Designing a minibinder against Cse2/CasB

A tryptophan on a target helix is the landmark of this site, which also includes a tyrosine, an alanine, several acidic residues and a lysine-rich loop bearing an isoleucine. The target is the type I-E CRISPR-associated protein Cse2/CasB from an unclassified Oceanispirochaeta.

Target sequence: MVRMLQDNKIKKSDAFVGYVLETIQNQKNKSFGAKLKKADNENTEYQSWEILSRWVDLENDRERKSYALIAASLAKHKSGKDGPLGLGRALAIAFDVRNGPSDDERGPGHSRLRRLLTCKDSQELILVLRSNLRLLQSRETPFSHARLLDEILSFDIDWKRDKIRASWAQEFYGSKGAEK

Starting minibinder, 93 residues: DDLDKEDDLEELGGLSSEELLRFLRRQRRKWRRAVRRARESGGEDGRRLRKIAGKLERDAFWLYPYFKYVLRDPRFDDVVAYLEDWLEEVRAN

In silico complex, binder last:
Amino acid sequence: MVRMLQDNKIKKSDAFVGYVLETIQNQKNKSFGAKLKKADNENTEYQSWEILSRWVDLENDRERKSYALIAASLAKHKSGKDGPLGLGRALAIAFDVRNGPSDDERGPGHSRLRRLLTCKDSQELILVLRSNLRLLQSRETPFSHARLLDEILSFDIDWKRDKIRASWAQEFYGSKGAEK
Amino acid sequence: DDLDKEDDLEELGGLSSEELLRFLRRQRRKWRRAVRRARESGGEDGRRLRKIAGKLERDAFWLYPYFKYVLRDPRFDDVVAYLEDWLEEVRAN
């Protein structure tokens, strides 16, 4: 009944992801997806603002760019449902990292994770994420857009950034990541 | 002034449908008061009241897709219907 809700917060990120995926699936909204695909490009981002202004204050650079990044990724998402994976797990899957004795620690998946772990603030993180999200979508790796949005929005808080980095590393390097 | 009080909407997760409806009815009354007083006030009071109304409208706007598209729990169908009705009133104003 309501016990599922007793220990969880209602999250705006979940609402946004659900709204975008539902709206994209509706044929009346073909232009909706096209506008969101343009949100991660500085020259075309204004086309997404009629959608994003209902969700964020457009003058808040961090919120606007965070939502725009996630929206652009969702516009390329093939499923009607958000994915379940954390970013570290998704990268491990996308690059076939098995954490066995023969893993190449200098491989492209490891390189991408290390670059993400060195991001100092949300502005840098958003820039680095653009290519990573395009890659994850092109490989149809089902990462959670809602969780990532929350992570980006809290990345400028030092103790949360440290916790986020740890979670990505644990998901990438942990033996649990090979359980597919 | 109770119009200046903010609620943490993320803390609503533990509420029943009936408790949520009571909360939303309070928020909608707060919104109606803010809209009415903003029309009667000028200057900084008018601007403050319009911001309060705007925030309450945005809260209703994102709570609707949460219950409709994310949670999708029939126990909250009355909440979805109530939010639809409130958002329709917002558009009419």
């Amino acid at each position: 009944m309501v016990r599922m809700l007793q220990d969880n917060k209602i999250k705006k990120s979940d609402a946004f992801v659900g709204y975008v995926l539902e709206t994209i699936q509706n044929q009346k909204n073909k232009s909706f997806g096209a506008k969101l695909k343009k949100a991660d490009n500085e020259n075309t981002e204004y086309q997404s603002w009629e959608i994003l202004s209902r969700w964020v204050d457009l003058e808040n650079d961090r919120e606007r760019k965070s939502y725009a990044l996630i929206a652009a990724s969702l516009a390329k998402h093939k499923s009607g449902k958000d994915g379940p994976l954390g970013l570290g797990r998704a990268l491990a899957i996308a690059f076939d990292v098995r954490n066995g004795p023969s893993d190449d620690e200098r491989g492209p998946g490891h390189s991408r994770l290390r670059r993400l772990l060195t991001c100092k603030d949300s502005q840098e993180l958003i820039l680095v994420l653009r290519s990573n999200l395009r890659l994850l979508q092109s490989r149809e790796t089902p990462f959670s857009h809602a969780r990532l949005l929350d992570e980006i929005l809290s990345f400028d808080i030092d103790w949360k950034r440290d916790k986020i980095r740890a979670s990505w590393a644990q998901e990438f390097y942990g033996s649990k990541g090979a359980e597919k | 002034d109770d119009l200046d009080k903010e609620d943490d909407l993320e803390e609503l997760g533990g509420l029943s449908s009936e408790e949520l409806l009571r909360f939303l009815r309070r928020q909608r009354r707060k919104w109606r008061r803010a809209v009415r007083r903003a029309r009667e006030s000028g200057g900084e009071d008018g601007r403050r009241l319009r911001k309060i109304a705007g925030k309450l409208e945005r809260d209703a706007f994102w709570l609707y897709p949460y219950f409709k598209y994310v949670l999708r729990d029939p126990r909250f169908d009355d909440v979805v219907a109530y939010l639809e009705d409130w958002l329709e009133e917002v558009r009419a104003n």

All structures and binding outcomes here come from computational prediction, not from measurement. At the start, binder helix 3 lies against target Trp55, Ala15 and Tyr19, while helix 1 meets the target loop around Ile10. Each mutant is made from the incumbent, the best design so far, and compared with it.

1. Problem: Binder Glu11 forms a salt bridge with target Lys9, Leu71 rests against target Leu5, and Asp73 has no stable contact. What does Glu11Ile + Leu71Lys + Asp73Glu do? Solution: Predicted binding is greatly reduced, and no reliable complex emerges. Losing a charge pair while putting charge into a hydrophobic contact may be responsible, but the effects cannot be separated.

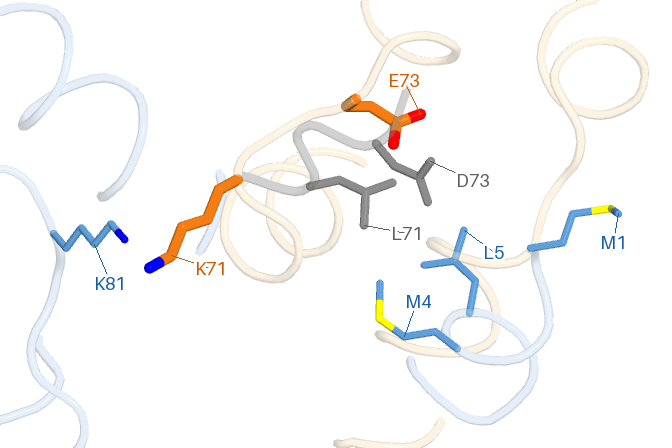
Leu71Lys + Asp73Glu is overlaid on the incumbent's pose near target Met1, Met4, Leu5 and Lys81, with old side chains gray, new ones orange and target residues blue. These views use one predicted model apiece and draw its polar contacts as dashes; only those that persist from model to model count as bonds in the text.

2. Problem: Binder Glu10 shares a backbone hydrogen bond with target Ile10, and Trp62 nestles among target Ile10, Lys11, Lys12, Ala15 and Trp55. How does Glu10Trp + Trp62Asp fare? Solution: The pair is predicted to be severely damaging. The binder cannot be placed with confidence, probably because a small, charged aspartate cannot replace a broad indole ring, though Glu10Trp may contribute.

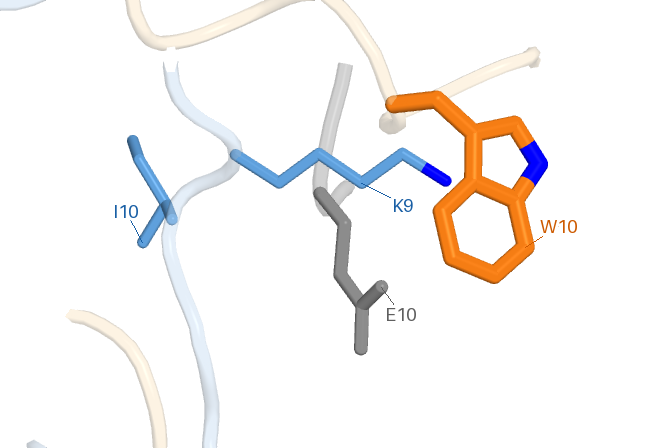
Glu10Trp is overlaid on the incumbent's pose beside target Lys9 and Ile10.

3. Problem: Binder Leu12 grazes target Ile10, Trp62 spans the target loop and Trp55, and Arg75 has no steady partner. What follows from Leu12Met + Trp62Phe + Arg75Lys? Solution: Predicted binding is sharply reduced, leaving no dependable pose. The likeliest cause is the well-surrounded position 62, where even an aromatic replacement may be too small.

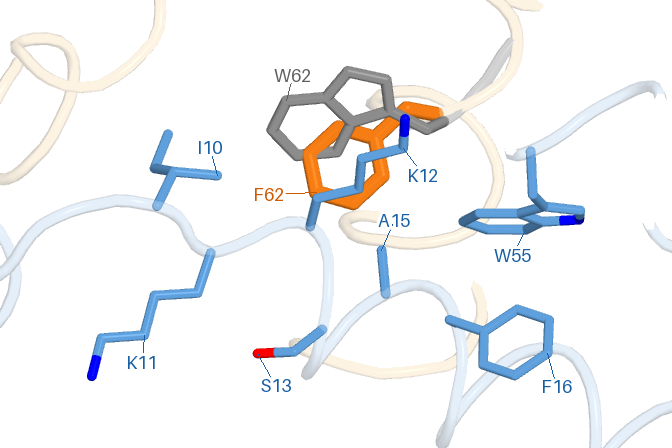
Trp62Phe is overlaid on the incumbent's pose among target Ile10, Lys11, Lys12, Ala15 and Trp55.

4. Problem: Binder Glu10 bonds to the backbone of target Ile10, and Glu11 pairs with target Lys9. What is the effect of Glu10Leu + Glu11Ala? Solution: Predicted binding is reduced. Leu10 only brushes target Lys9 and Ile10, and Ala11 holds no contact. This lysine-rich loop seems to prefer acidic neighbours.

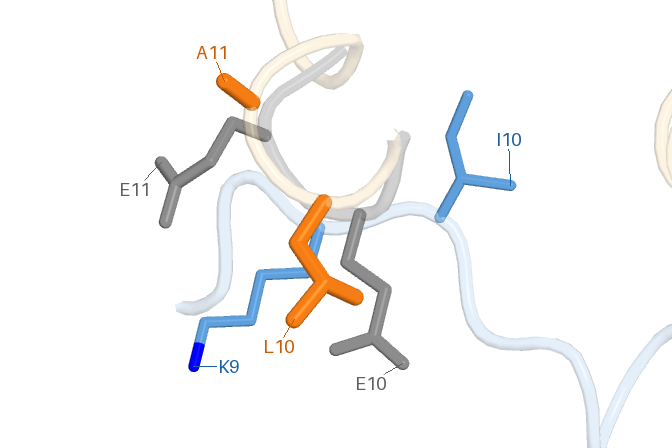
Glu10Leu + Glu11Ala appears beside target Lys9 and Ile10.

5. Problem: Arg75, in a binder loop, makes no lasting target contact. Does Arg75His matter? Solution: It is predicted to be tolerated, without a gain, and is not kept. His75 and Asp73 engage target Arg3, while Leu15 and Phe67 reach target Leu5. These added contacts apparently bring no net benefit.

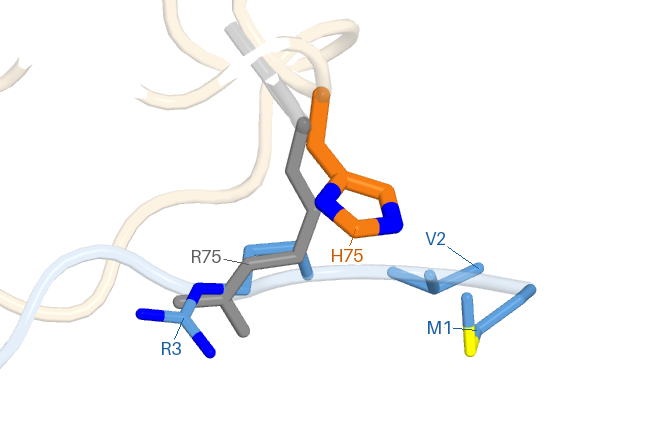
Arg75His is shown with target Met1, Val2 and Arg3.

6. Problem: Leu63, on binder helix 3, lightly touches target Ile10. What happens with Leu63His? Solution: Predicted binding is reduced, and the pose becomes uncertain. So faint a contact hardly explains this, but a polar ring may disturb the binder's own packing next to Trp62.

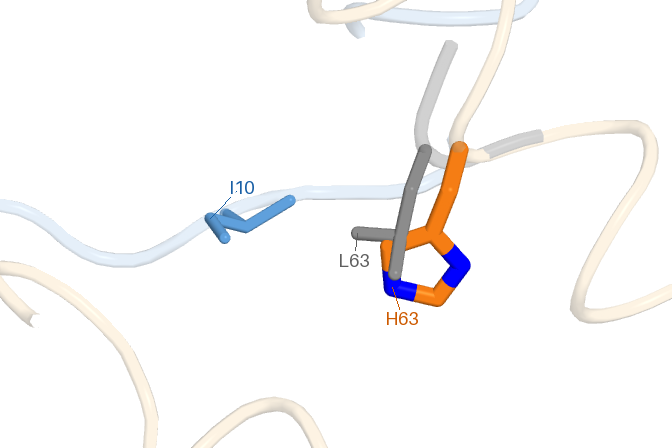
Leu63His is shown with target Ile10.

7. Problem: Binder loop residue Leu15 has no steady contact, Phe61 lies against target Arg54 and Trp55, and Leu63 grazes target Ile10. How does Leu15Met + Phe61Ile + Leu63Phe compare? Solution: It is predicted to be highly damaging, with no trustworthy pose. Loss of the flat ring against target Trp55 is one plausible cause, and crowding at position 63 is another.

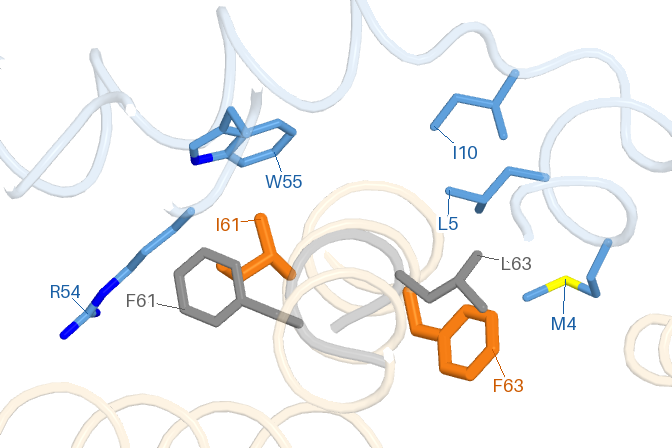
Phe61Ile + Leu63Phe appears with target Met4, Leu5, Ile10, Arg54 and Trp55.

8. Problem: Leu12, on binder helix 1, just reaches target Ile10. What does Leu12Ile do? Solution: Predicted binding is reduced. Yet Ile12 sits more closely against target Ile10, Lys51 gains salt bridges to target Asp57 and Glu59, and Arg58 meets target Trp55. The contacts do not explain the loss.

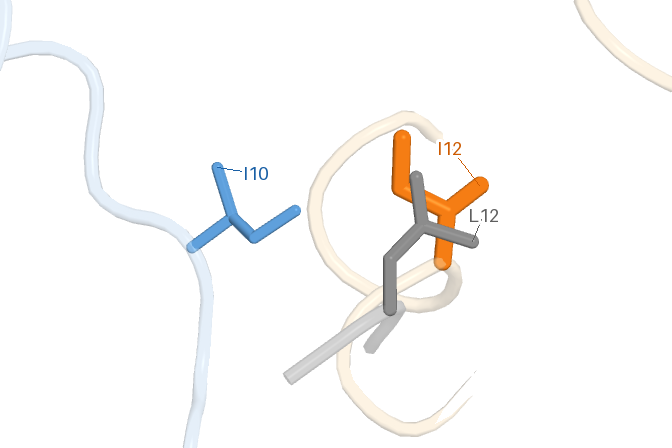
Leu12Ile is drawn beside target Ile10.

9. Problem: Binder Leu12 skims target Ile10, Phe67 presses on it, and Leu15 has no steady partner. What comes of Leu12Met + Leu15Phe + Phe67Tyr? Solution: Predicted binding is unchanged, so the incumbent stays. Met12 closes on target Ile10 as Tyr67 eases away, Phe15 makes no lasting contact, and Lys51 and Arg58 engage as in mutant 8. Tolerance of Met12 here adds to the suspicion against Trp62Phe in mutant 3.

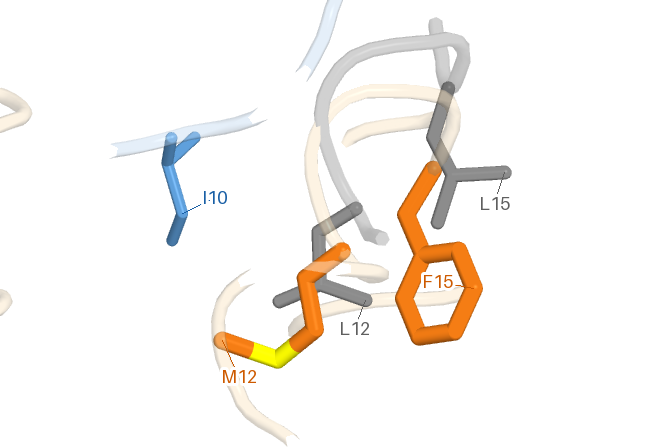
Leu12Met + Leu15Phe is drawn with target Ile10.

10. Problem: Ser17, on binder helix 2, has no stable target contact. What is expected of Ser17Lys? Solution: The substitution is predicted to be tolerated but neutral, and is not carried forward. Lys17 also finds no partner, which probably explains the result. Elsewhere, Lys51 pairs with target Asp57, and Arg58 meets target Trp55 and Val56.

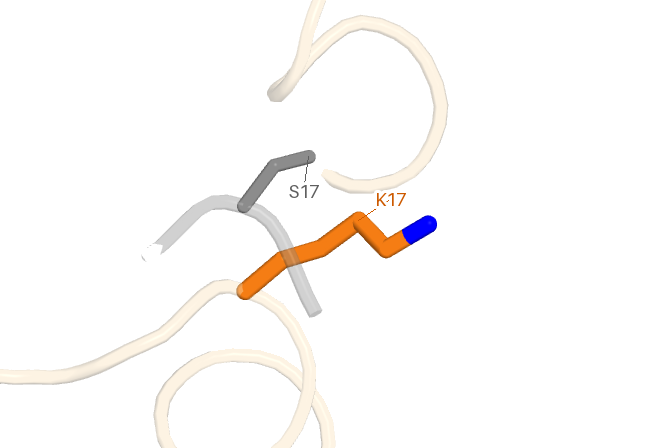
Ser17Lys is shown with no target residue near enough to draw.

11. Problem: Pro65, within binder helix 3, contacts target Tyr19 and Trp55, while Trp86 on helix 4 has no steady contact. How does Pro65Ile + Trp86Phe fare? Solution: Predicted binding is greatly improved, and this mutant becomes the incumbent. Ile65 keeps both partners and adds target Ala15, while Phe86 stays off the interface. The pose shifts: Lys51 pairs with target Asp57 and Glu59, Arg58 meets target Trp55, and Tyr69 and Val70 lose their packing against target Glu22 and Asp14. Isoleucine plausibly fills the hydrophobic patch better and supplies the helical backbone hydrogen bond that proline cannot donate, although Trp86Phe may share the credit.

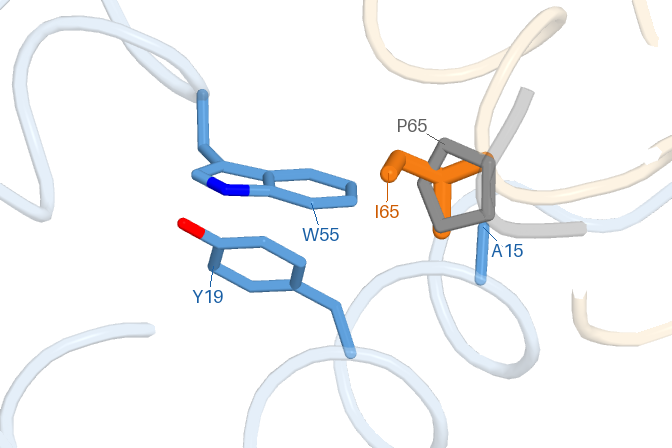
Pro65Ile appears among target Ala15, Tyr19 and Trp55.

12. Problem: In this incumbent, binder Glu10 only brushes target Lys9, Ile10 and Lys11, and Glu11 has no steady partner. What does Glu10Arg + Glu11Leu do? Solution: It is predicted to be damaging. Arg10 grazes target Lys9 and Leu11 holds no contact, though Arg47 gains a salt bridge to target Glu59. As in mutant 4, removing negative charge near the target lysines appears costly, even when direct contacts are loose.

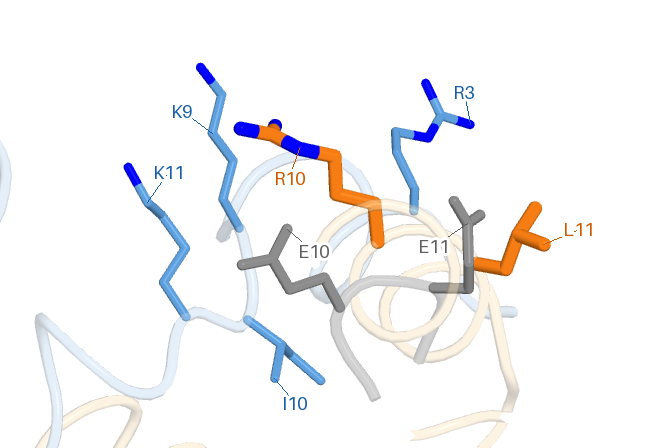
Glu10Arg + Glu11Leu is shown with target Arg3, Lys9, Ile10 and Lys11.

13. Problem: Binder Glu11 and helix 2 residue Leu20 lack stable contacts, while Phe67 leans on target Ile10. What follows from Glu11Asp + Leu20Val + Phe67Tyr? Solution: The combination is predicted to be advantageous, and all three substitutions are kept. Asp11 forms a salt bridge with target Lys9, Val20 has no partner, and Tyr67 only skims target Ile10. The shorter acid may position its charge better, but no mutant isolates it.

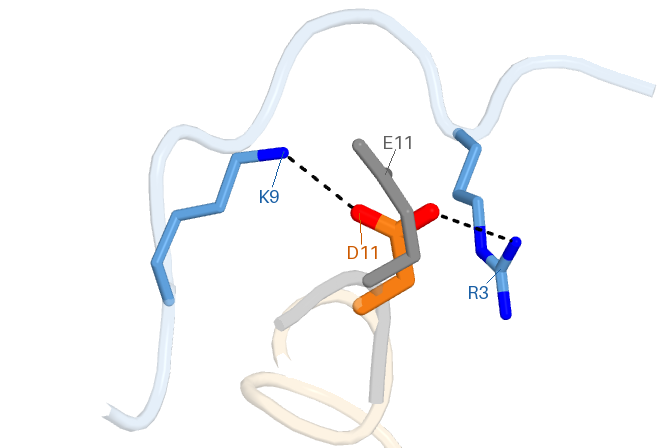
Glu11Asp is drawn with target Arg3 and Lys9.

14. Problem: Binder Gly14 grazes target Asn8, Leu15 has no steady contact, and Lys51 bridges to target Asp57 and Glu59. How does Gly14Asn + Leu15Trp + Lys51Asn compare? Solution: Predicted binding is reduced. Asn14 still grazes target Asn8, and neither Trp15 nor Asn51 finds a partner. The lost salt bridges are the likeliest cause, since a neutral amide cannot balance the target's acids.

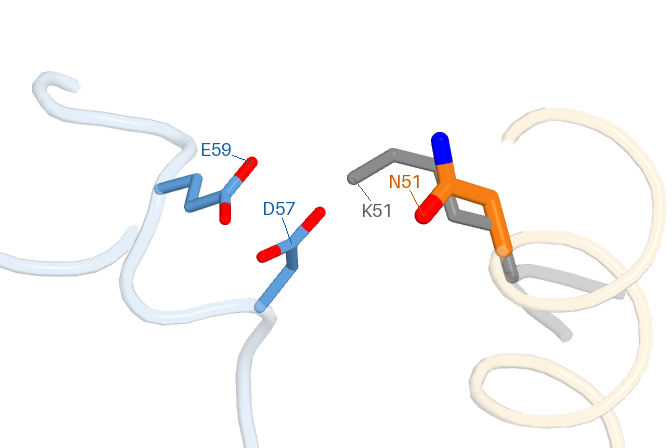
Lys51Asn appears with target Asp57 and Glu59.

15. Problem: Tyr69, on binder helix 3, now makes only glancing contact with target Glu22. What is the effect of Tyr69Ile? Solution: Predicted binding is improved, and the substitution joins the incumbent. Ile69 settles against target Glu22, Glu10 gains packing and a salt bridge with target Lys11, and Trp62 regains target Ala15. A more compact side chain may fit the nonpolar stem of Glu22 and let the whole binder seat better.

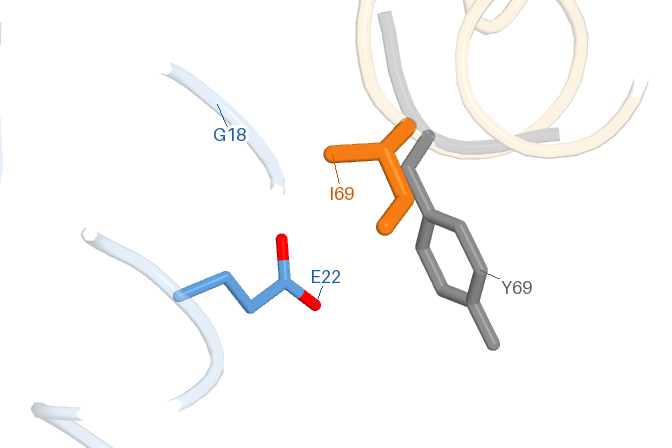
Tyr69Ile is shown beside target Gly18 and Glu22.

16. Problem: Binder Phe61 lies against target Tyr19, Arg54 and Trp55, and Tyr67 brushes target Ile10. What happens with Phe61Ile + Tyr67Phe? Solution: Predicted binding is greatly reduced, and no reliable pose remains. Earlier incumbents carry Phe67, so suspicion falls on Phe61Ile, which mutant 7 shares. A branched aliphatic group probably cannot stand in for the aromatic face.

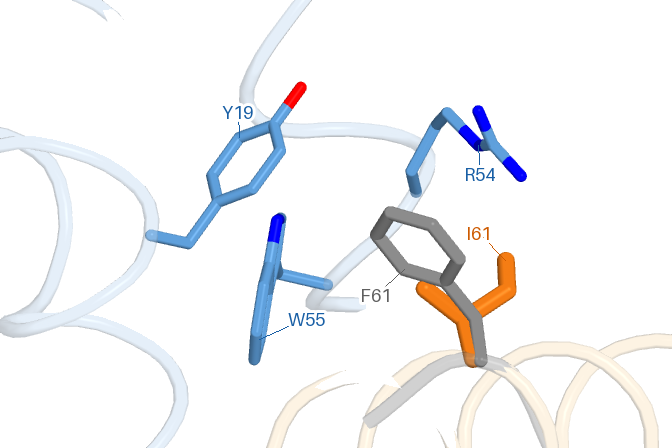
Phe61Ile is overlaid on the incumbent's pose near target Tyr19, Arg54 and Trp55.

The best design overall is mutant 15, which carries Glu11Asp + Leu20Val + Pro65Ile + Phe67Tyr + Tyr69Ile + Trp86Phe. Its predicted binding is greatly improved over the start, and its interface is modelled with confidence.

Final sequence: DDLDKEDDLEDLGGLSSEEVLRFLRRQRRKWRRAVRRARESGGEDGRRLRKIAGKLERDAFWLYIYYKIVLRDPRFDDVVAYLEDFLEEVRAN

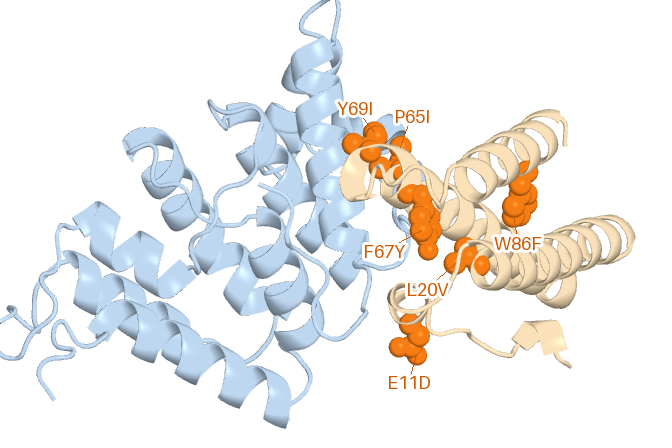
The whole final complex is shown with the target pale blue, the binder pale orange and side chains that differ from the start as orange spheres.

Against this target, the predictions favor a hydrophobic face on binder helix 3: an aromatic ring at 61 against target Tyr19, Arg54 and Trp55, tryptophan at 62 between the target's Ile10 loop and Trp55, isoleucine at 65 over target Ala15, Tyr19 and Trp55, and isoleucine at 69 against target Glu22. Of these preferences, only the last rests on a single substitution. Binder Leu12 and Tyr66 cover target Ile10, Arg58 lies along target residues 54 to 57, and Val70 meets target Asp14.

Around that core, they favor complementary charges: acids at binder positions 10 and 11 for target Lys11 and Lys9, and lysine at 51 for target Asp57 and Glu59. Binder Arg72 also pairs with target Glu22, while the backbones of Glu10 and Gly14 bond to target Ile10 and Asn8.

The predictions argue against shrinking binder Trp62, removing the ring at 61, stripping the charges at 10, 11 or 51, and placing histidine at 63 or isoleucine at 12. Extra contacts alone do not ensure better predicted binding.